Interviewer: The target is LRAT domain-containing protein from the bat Myotis lucifugus.
Target sequence, possibly one domain of the protein: LTFLAVFLQFRGEPNPGDLIEISRIGPSHWALYVGDGYVIHLAPPDEFPGAGSSSMSSVLSPRGKVKRELLSDVVGGCSYRINNHLDLEYSPLPVNKIIRSAEEMVGKEMEYGILNRKREHFVNDLRYGKANSRK
Starting nanobody, the first reference, with each chain numbered sequentially from its first residue: QVQLQESGGGLVQAGGSLRLSCAASGSISSGAPRGWYRQAPGKQRELVAHSRRDREARYADSVKGRFTISRDNAKNTVYLQMNSLKPEDTAVYYCNATGEKNEVYLMFYWGQGTQVTVSS

Modelled complex:
Amino acid sequence: LTFLAVFLQFRGEPNPGDLIEISRIGPSHWALYVGDGYVIHLAPPDEFPGAGSSSMSSVLSPRGKVKRELLSDVVGGCSYRINNHLDLEYSPLPVNKIIRSAEEMVGKEMEYGILNRKREHFVNDLRYGKANSRK
Amino acid sequence: QVQLQESGGGLVQAGGSLRLSCAASGSISSGAPRGWYRQAPGKQRELVAHSRRDREARYADSVKGRFTISRDNAKNTVYLQMNSLKPEDTAVYYCNATGEKNEVYLMFYWGQGTQVTVSS
Repeated sequence: LTFLAVFLQFRGEPNPGDLIEISRIGPSHWALYVGDGYVIHLAPPDEFPGAGSSSMSSVLSPRGKVKRELLSDVVGGCSYRINNHLDLEYSPLPVNKIIRSAEEMVGKEMEYGILNRKREHFVNDLRYGKANSRK
Repeated sequence: QVQLQESGGGLVQAGGSLRLSCAASGSISSGAPRGWYRQAPGKQRELVAHSRRDREARYADSVKGRFTISRDNAKNTVYLQMNSLKPEDTAVYYCNATGEKNEVYLMFYWGQGTQVTVSS
């Protein structure tokens, strides 16, 4: 147990292209590491729906935004790990393509998915490509 | 439990120097990543300098050549030497460390921050 924990401790600094799993109550939050302490992730909406909104669809399907933020800010007081476990099943894209695709997504909006796997699917699509990650 | 304690902040004239210190206590690996971040009023927190075990330090472009991060692993302390200070360096500076929560997971620990004010 102690030897395993020591091995896992030394993987504390991710490499660009790595997937970060952040422990939350309910489904984990996921982010893609892009270097220099930053991640790209599907972030929660800036304001929850219903405040001044006239759209029923925005209340029922809240939209998140893809943001580039400090890993330490996204993690906050939660715990996290590097988790590229789908490497056992799929080949990751070249790192430069992963990063370029992630950067191109910054600012776009999509369904956030409080209780589903949209956030995980987002980062999996970046690392492995959509055709490979949707299983 | 891990605690970080910053010191060395203060008021300094433009062109001056300050040295920030951040001592860590509790169970944290001496080789764990450490960093300095800053937040100016009305702005988002940004990375200033980042150090990992025996690897080249990384710096924000705005501070390269002026700031140097260093560490004393025996004292579990990280330093930020800030030279040629400019008014735009005025901010609360935060120390950060990566540590183990348990045998599998990691987490970040933050200090309370120390104010650096650079007058013109």
The structures and the effects on binding discussed here are all computed by a model; none has been measured in the laboratory.

Interviewer: Start in the binder's CDR3, with Leu106→Arg. Compared with the reference, does this candidate improve binding to the target?

Designer: No, predicted binding is on a par, so the reference stays as it is. Leu106 packs on the target's Gly12 and Tyr80, and its backbone hydrogen-bonds to the backbone of Tyr80. The model doesn't settle on a position for Arg106, so its contacts can't be read. Arginine is longer and charged where leucine is greasy, and nothing visible explains why the exchange comes out level.

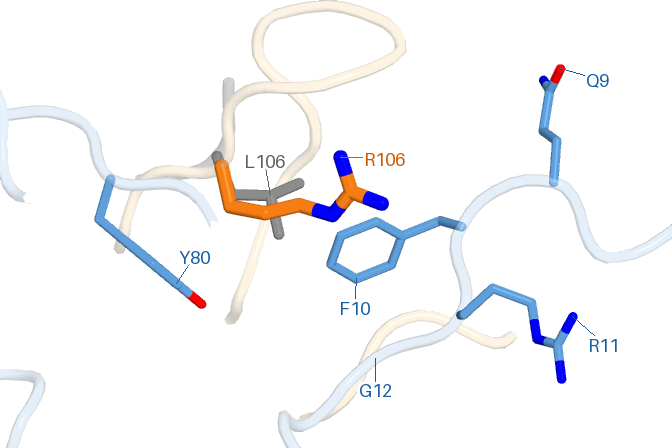
Close-up of Leu106→Arg, with the old side chain in gray, the new one in orange and target residues Gln9, Phe10, Arg11, Gly12 and Tyr80 in blue. Here and below, any dashes link polar atoms that lie close in one sampled model; the text counts only contacts that most of the models share.

Interviewer: Next is CDR2 of the binder, and Arg58→Lys. Should I expect this replacement to boost binding?

Designer: No, expect no change, according to the prediction. The reference keeps Arg58, which forms a salt bridge with the target's Asp36. Lys58 has no reliable modelled placement, so whether it makes the same bridge is unknown. Lysine does carry the same positive charge, which probably suits an acidic partner and may be why nothing is lost.

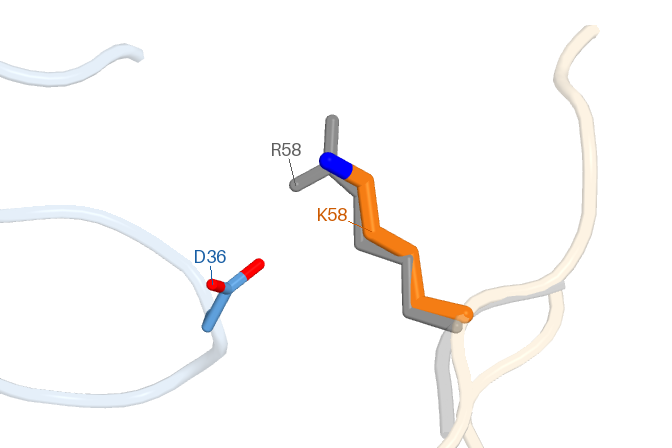
Close-up of Arg58→Lys, with the target's Asp36.

Interviewer: Back to CDR3. Does Phe108→Arg impair binding of this binder to the target?

Designer: Yes, binding is predicted to be impaired, and the candidate is dropped. Phe108 packs on Leu71, Ser72, Val75 and Tyr80 of the target, a mostly greasy patch. The arginine's own position is uncertain, but a charged side chain is likely a poor substitute for an aromatic ring among such neighbors.

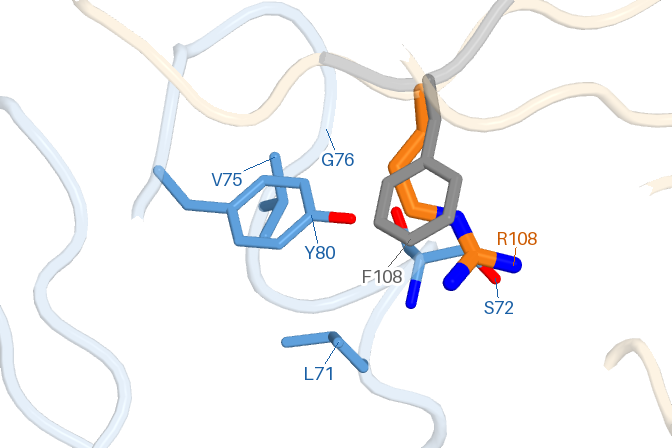
Close-up of Phe108→Arg, with the variant laid onto the earlier design's pose, beside target residues Leu71, Ser72, Val75, Gly76 and Tyr80.

Interviewer: What about position 106 again, this time Leu106→Pro? If we make it, do we lose affinity?

Designer: Yes, predicted affinity falls, so leucine stays in the reference. What is at stake is the packing on the target's Gly12 and Tyr80 and the backbone-to-backbone hydrogen bond with Tyr80. The model gives no dependable view of Pro106. Proline is unusually rigid, so it may disturb the backbone pairing that arginine, at the same position, could in principle keep.

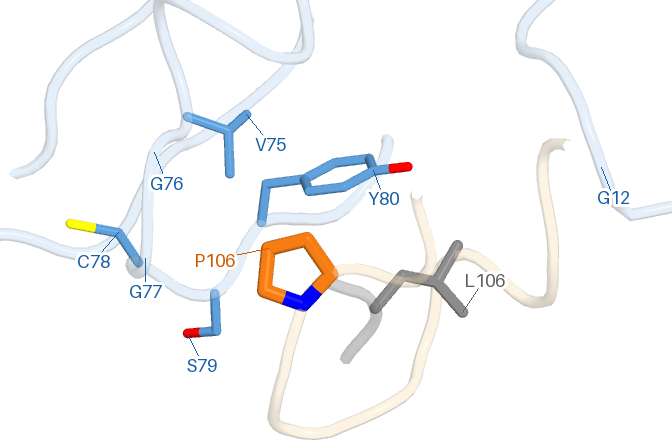
Close-up of Leu106→Pro, with target residues Gly12, Val75, Gly76, Gly77, Cys78, Ser79 and Tyr80.

Interviewer: One residue along, does Met107→Phe compromise recognition of the target?

Designer: No, recognition is predicted to be unaffected, and the reference doesn't change. Met107 only grazes the target's Gly77, Cys78, Ser79 and Tyr80. Where Phe107 sits is unclear. Since the methionine does so little here, there may simply be little to lose, and the larger aromatic ring brings no predicted benefit.

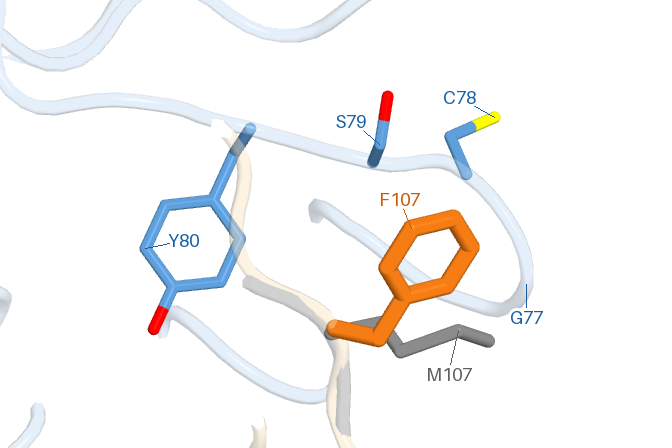
Close-up of Met107→Phe, with target residues Gly77, Cys78, Ser79 and Tyr80.

Interviewer: Now Val104→Asn, also in CDR3. How would you describe its impact on binding?

Designer: Positive, most likely: the model predicts better binding, and Asn104 is carried into the new reference. The contacts hardly account for it. Val104 lightly touches the target's Arg81, and Asn104 lightly touches Tyr80 and Arg81. Perhaps a polar side chain is more at ease than a greasy one beside a charged arginine, but that is only an inference.

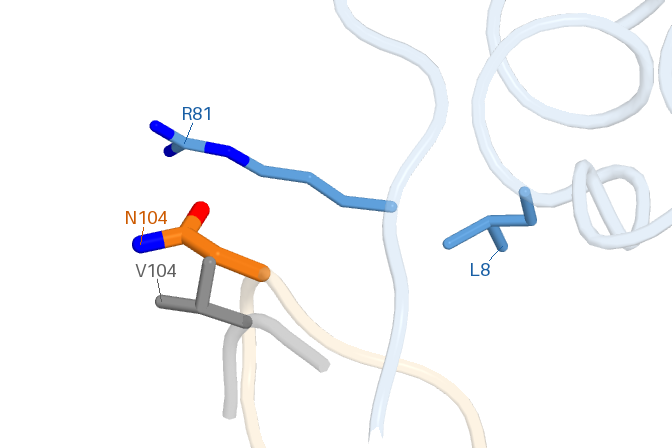
Close-up of Val104→Asn, with target residues Leu8 and Arg81.

Interviewer: The next candidate combines Gly31→Pro and Pro33→Ser in CDR1 with Arg52→Leu in CDR2. Is binding improved over the reference?

Designer: No, the prediction puts it on a par, and none of the three is kept. Arg52 packs on the target's Glu13 and forms a salt bridge with it; Leu52 gives up the bridge but packs on Gly12 and Glu13. Pro31 gains a light touch on Phe10, while Ser33 loses the slight contact Pro33 had with Glu13. Elsewhere, the binder's Arg45 loses its salt bridge with Asp73. Leucine's packing may offset some of the lost charge pairing, but the three effects can't be separated.

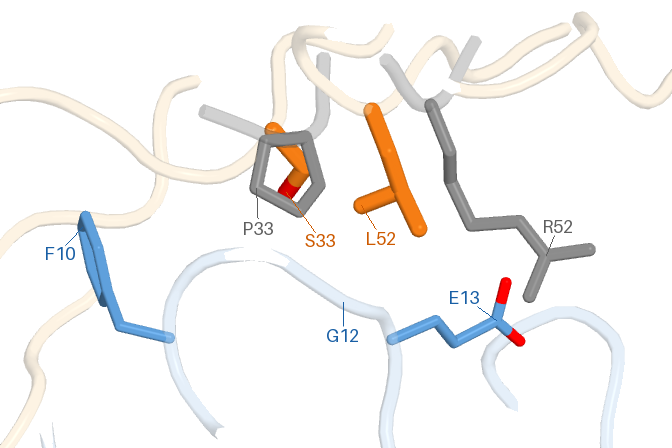
Close-up of Arg52→Leu and Pro33→Ser, with target residues Phe10, Gly12 and Glu13.

Interviewer: At the start of CDR3, should I expect Thr98→Met to boost binding?

Designer: No, expect a decline: the candidate is predicted to bind worse, and threonine stays. Thr98 makes only slight contact with the target's Gly12 and Tyr80. Met98 can't be placed with any certainty, so the contacts don't explain the loss. It does suggest that adding a bigger, greasier side chain isn't enough by itself at this position.

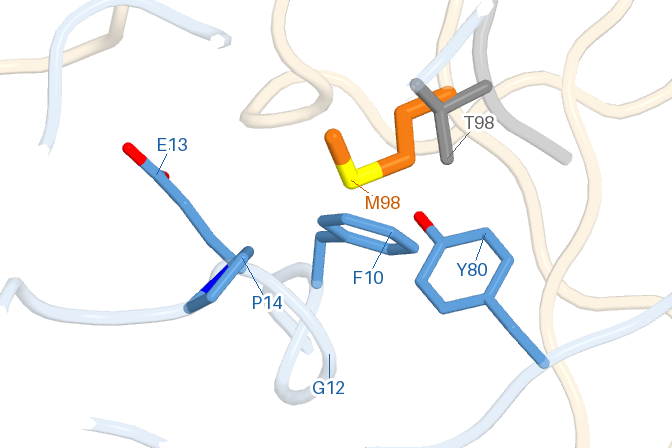
Close-up of Thr98→Met, with target residues Phe10, Gly12, Glu13, Pro14 and Tyr80.

Interviewer: Position 106 once more, with Leu106→Tyr. Does it impair binding?

Designer: No, it is predicted to improve binding, and Tyr106 joins Asn104 in the reference. In this reference Leu106 packs on the target's Tyr80 and shares a backbone-to-backbone hydrogen bond with it. Tyr106 keeps both and also packs on Phe10, Arg11 and Gly12. Around it, the binder's Thr98 now packs on Phe10, and Tyr105 gains a hydrogen bond to Arg81 but no longer packs on Ser79 and Tyr80. The likely reason for the gain is size: a large aromatic side chain covers more of the target here.

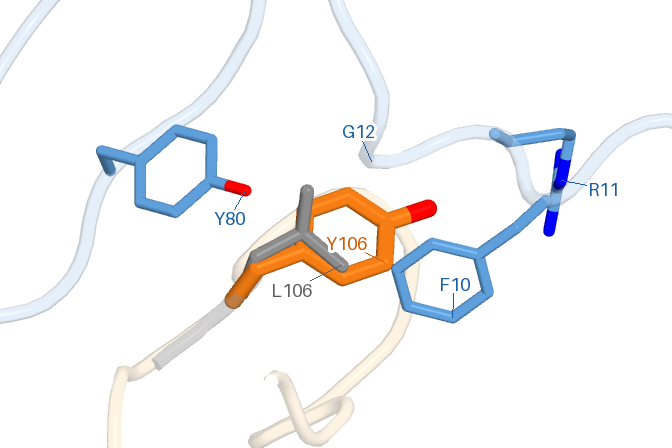
Close-up of Leu106→Tyr, with target residues Phe10, Arg11, Gly12 and Tyr80.

Interviewer: In CDR2, if we make Arg53→Ile, do we lose affinity?

Designer: No, affinity is predicted to hold steady, with no gain either, so Arg53 remains. The arginine has no lasting contact with the target, and Ile53 merely brushes Leu8. A touch that light probably counts for little.

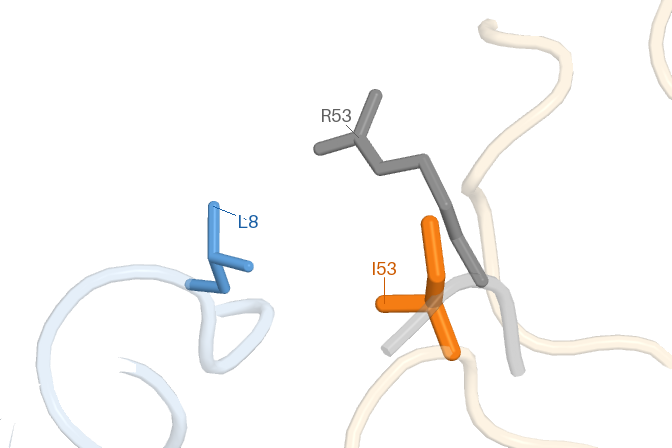
Close-up of Arg53→Ile, with the target's Leu8.

Interviewer: Another combination: Arg55→Tyr in CDR2, with Tyr105→Pro and Tyr106→Leu in CDR3. Does it compromise recognition of the target?

Designer: Yes, recognition is predicted to be badly compromised, and the reference stands. Tyr106 packs on Phe10, Arg11, Gly12 and Tyr80 of the target, Tyr105 packs on and hydrogen-bonds to Arg81, and Arg55 lightly touches Gln9. None of the three new side chains has a trustworthy position. Giving up two aromatic side chains at once is a plausible cause, but the share of each replacement is unknown.

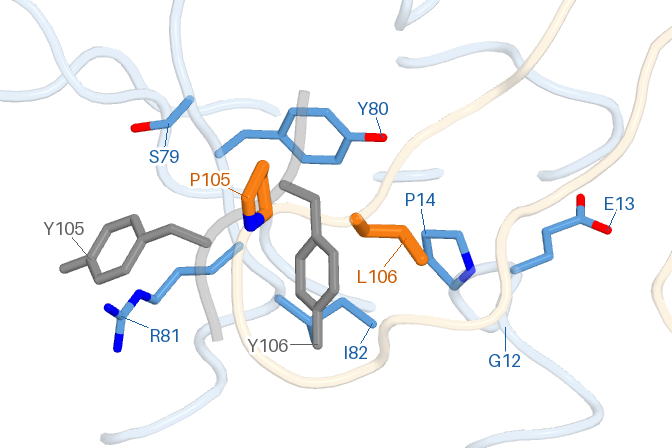
Close-up of Tyr106→Leu and Tyr105→Pro, with target residues Gly12, Glu13, Pro14, Ser79, Tyr80, Arg81 and Ile82.

Interviewer: Consider Asn96→Gly, Thr98→Asn and Tyr105→Ala together, all in CDR3. What is their impact on binding?

Designer: Negative, most likely: binding is predicted to be worse, and all three are set aside. Asn98 still packs on the target's Phe10 and adds a hydrogen bond to Tyr80. Ala105, however, loses Tyr105's packing and hydrogen bond with Arg81, keeping only faint contact with Ser79 and Tyr80. Gly96 drops a slight touch on Ser72, and the binder's Phe108 stops packing on Leu71, Val75 and Tyr80. The lost packing probably outweighs the new hydrogen bond, though no single replacement can be blamed.

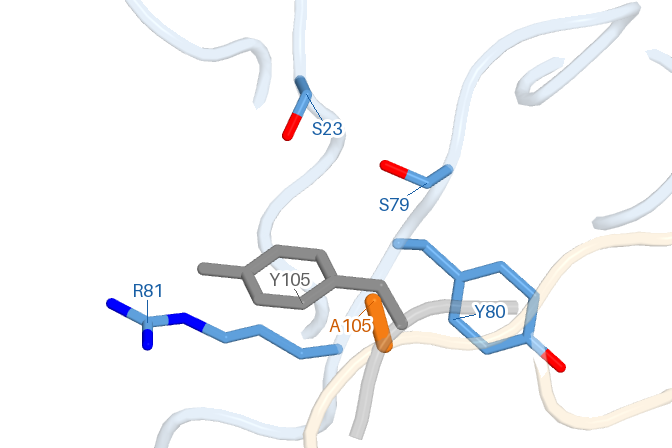
Close-up of Tyr105→Ala, with target residues Ser23, Ser79, Tyr80 and Arg81.

Interviewer: Does a candidate with Pro33→Asp in CDR1, Asp54→Tyr in CDR2 and Tyr106→Arg in CDR3 bind better than the reference?

Designer: No, binding is predicted to decline sharply, so the reference is unchanged. Arg106 keeps the packing on Gly12 and Tyr80 and the backbone pairing with Tyr80, and its side chain hydrogen-bonds to the backbone of Gly12. It loses Tyr106's packing on Phe10 and Arg11. Pro33 packs on Phe10, whereas Asp33 only skims Glu13; Asp54 packs on Leu8, whereas Tyr54 finds no stable contact. Tyr105 gains packing on Ser79 and Tyr80, but Thr98 loses Phe10. One possible factor is like charge, with Asp33 near the target's Glu13, but the three replacements aren't separated.

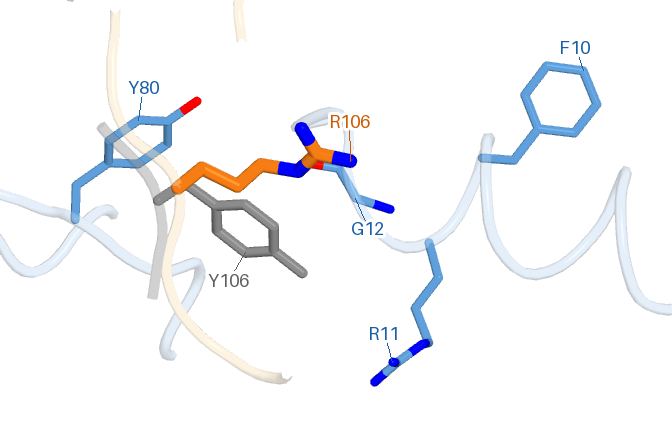
Close-up of Tyr106→Arg, with target residues Phe10, Arg11, Gly12 and Tyr80.

Interviewer: Now Arg52→Tyr and Arg53→Ile in CDR2, with Thr98→Leu in CDR3. Should I expect a boost?

Designer: Yes, a boost is likely according to the model, and all three enter the reference. Leu98 packs on the target's Phe10, Gly12 and Tyr80, where Thr98 packs on Phe10 alone. Tyr52 packs on Glu13, as Arg52 does, and Ile53 lightly touches Phe7. Pro33 now packs on Glu13 and Asp54 on Gln9, although Asp54 also sits near Glu13, which has the same charge. Tyr105 loses its hydrogen bond to Arg81. Leucine's wider greasy contact may contribute. Arg53→Ile alone is predicted to be neutral against this same reference, so the gain probably depends on the other two or on the combination.

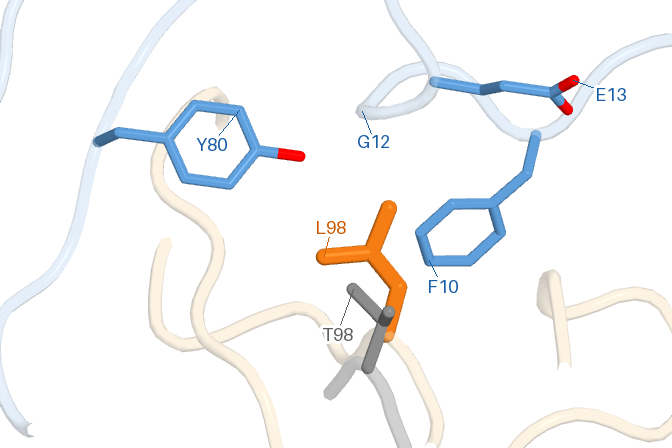
Close-up of Thr98→Leu, with target residues Phe10, Gly12, Glu13 and Tyr80.

Interviewer: Does combining Gly99→Arg, Tyr105→Phe and Tyr106→Ala, all in CDR3, impair binding?

Designer: Yes, binding is predicted to be severely impaired, and the reference keeps its residues. Ala106 retains the backbone pairing and packing with Tyr80 but loses Phe10, Arg11 and Gly12. Phe105 actually packs more widely than Tyr105, on Ser79 and Tyr80 as well as Arg81, and position 99 has no stable contact before or after. Met107 gains packing on Ser79, while Asp54 loses Gln9 and Asn104 loses a hydrogen bond to Arg11. Alanine's small size is a likely part of the problem, though the candidate doesn't isolate it.

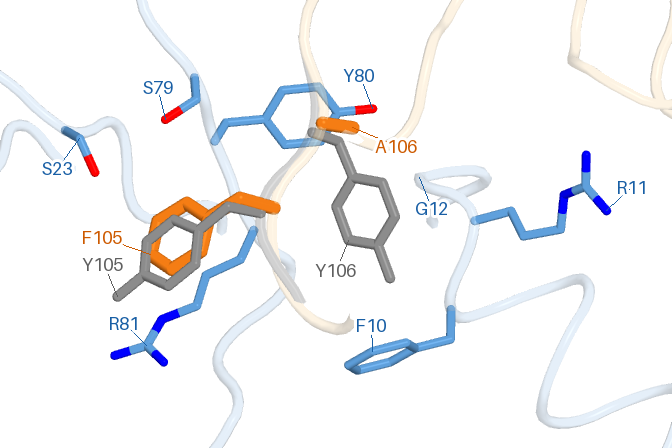
Close-up of Tyr106→Ala and Tyr105→Phe, with target residues Phe10, Arg11, Gly12, Ser23, Ser79, Tyr80 and Arg81.

Interviewer: Which design is the overall best, then?

Designer: The reference carrying Tyr52, Ile53, Leu98, Asn104 and Tyr106. It is predicted to bind far better than the starting nanobody, though the model is only moderately sure of its interface.
Best design: QVQLQESGGGLVQAGGSLRLSCAASGSISSGAPRGWYRQAPGKQRELVAHSYIDREARYADSVKGRFTISRDNAKNTVYLQMNSLKPEDTAVYYCNALGEKNENYYMFYWGQGTQVTVSS

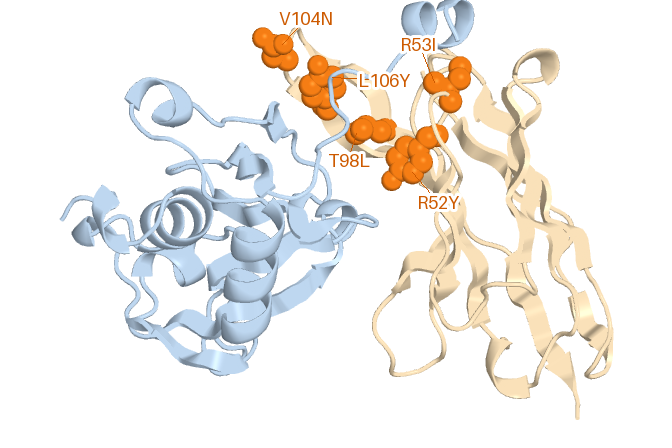
The whole complex, with the target in pale blue, the binder in pale orange and the side chains that differ from the start shown as orange spheres.

Interviewer: What does this target want from a binder?

Designer: The predictions favor a CDR3 with broad, mostly greasy contact. Position 106 is the clearest case: tyrosine reaches Phe10, Arg11, Gly12 and Tyr80 and beats leucine, while proline is best avoided. Arginine merely matches leucine there, and the candidates that replace Tyr106 all fall far behind, though always alongside other changes. Position 108 favors phenylalanine against Leu71, Ser72, Val75 and Tyr80, and arginine should be avoided.

Position 104 favors asparagine over valine. Position 98 is subtler: leucine belongs to a winning combination, yet methionine alone does worse in an earlier reference, so greasiness is no guarantee. Tyr105 looks worth keeping beside Arg81, but it is never tested alone.

In CDR2, a positive charge at 58 suits Asp36, with arginine and lysine predicted equal. Tyrosine at 52 packs on Glu13, but its own contribution is unproven, and isoleucine at 53 looks neutral by itself. In the framework, Arg45 pairs with Asp73, while Tyr37 packs on Leu70 and Trp110 on Ser72; none of these three is varied, so keeping them is the cautious choice.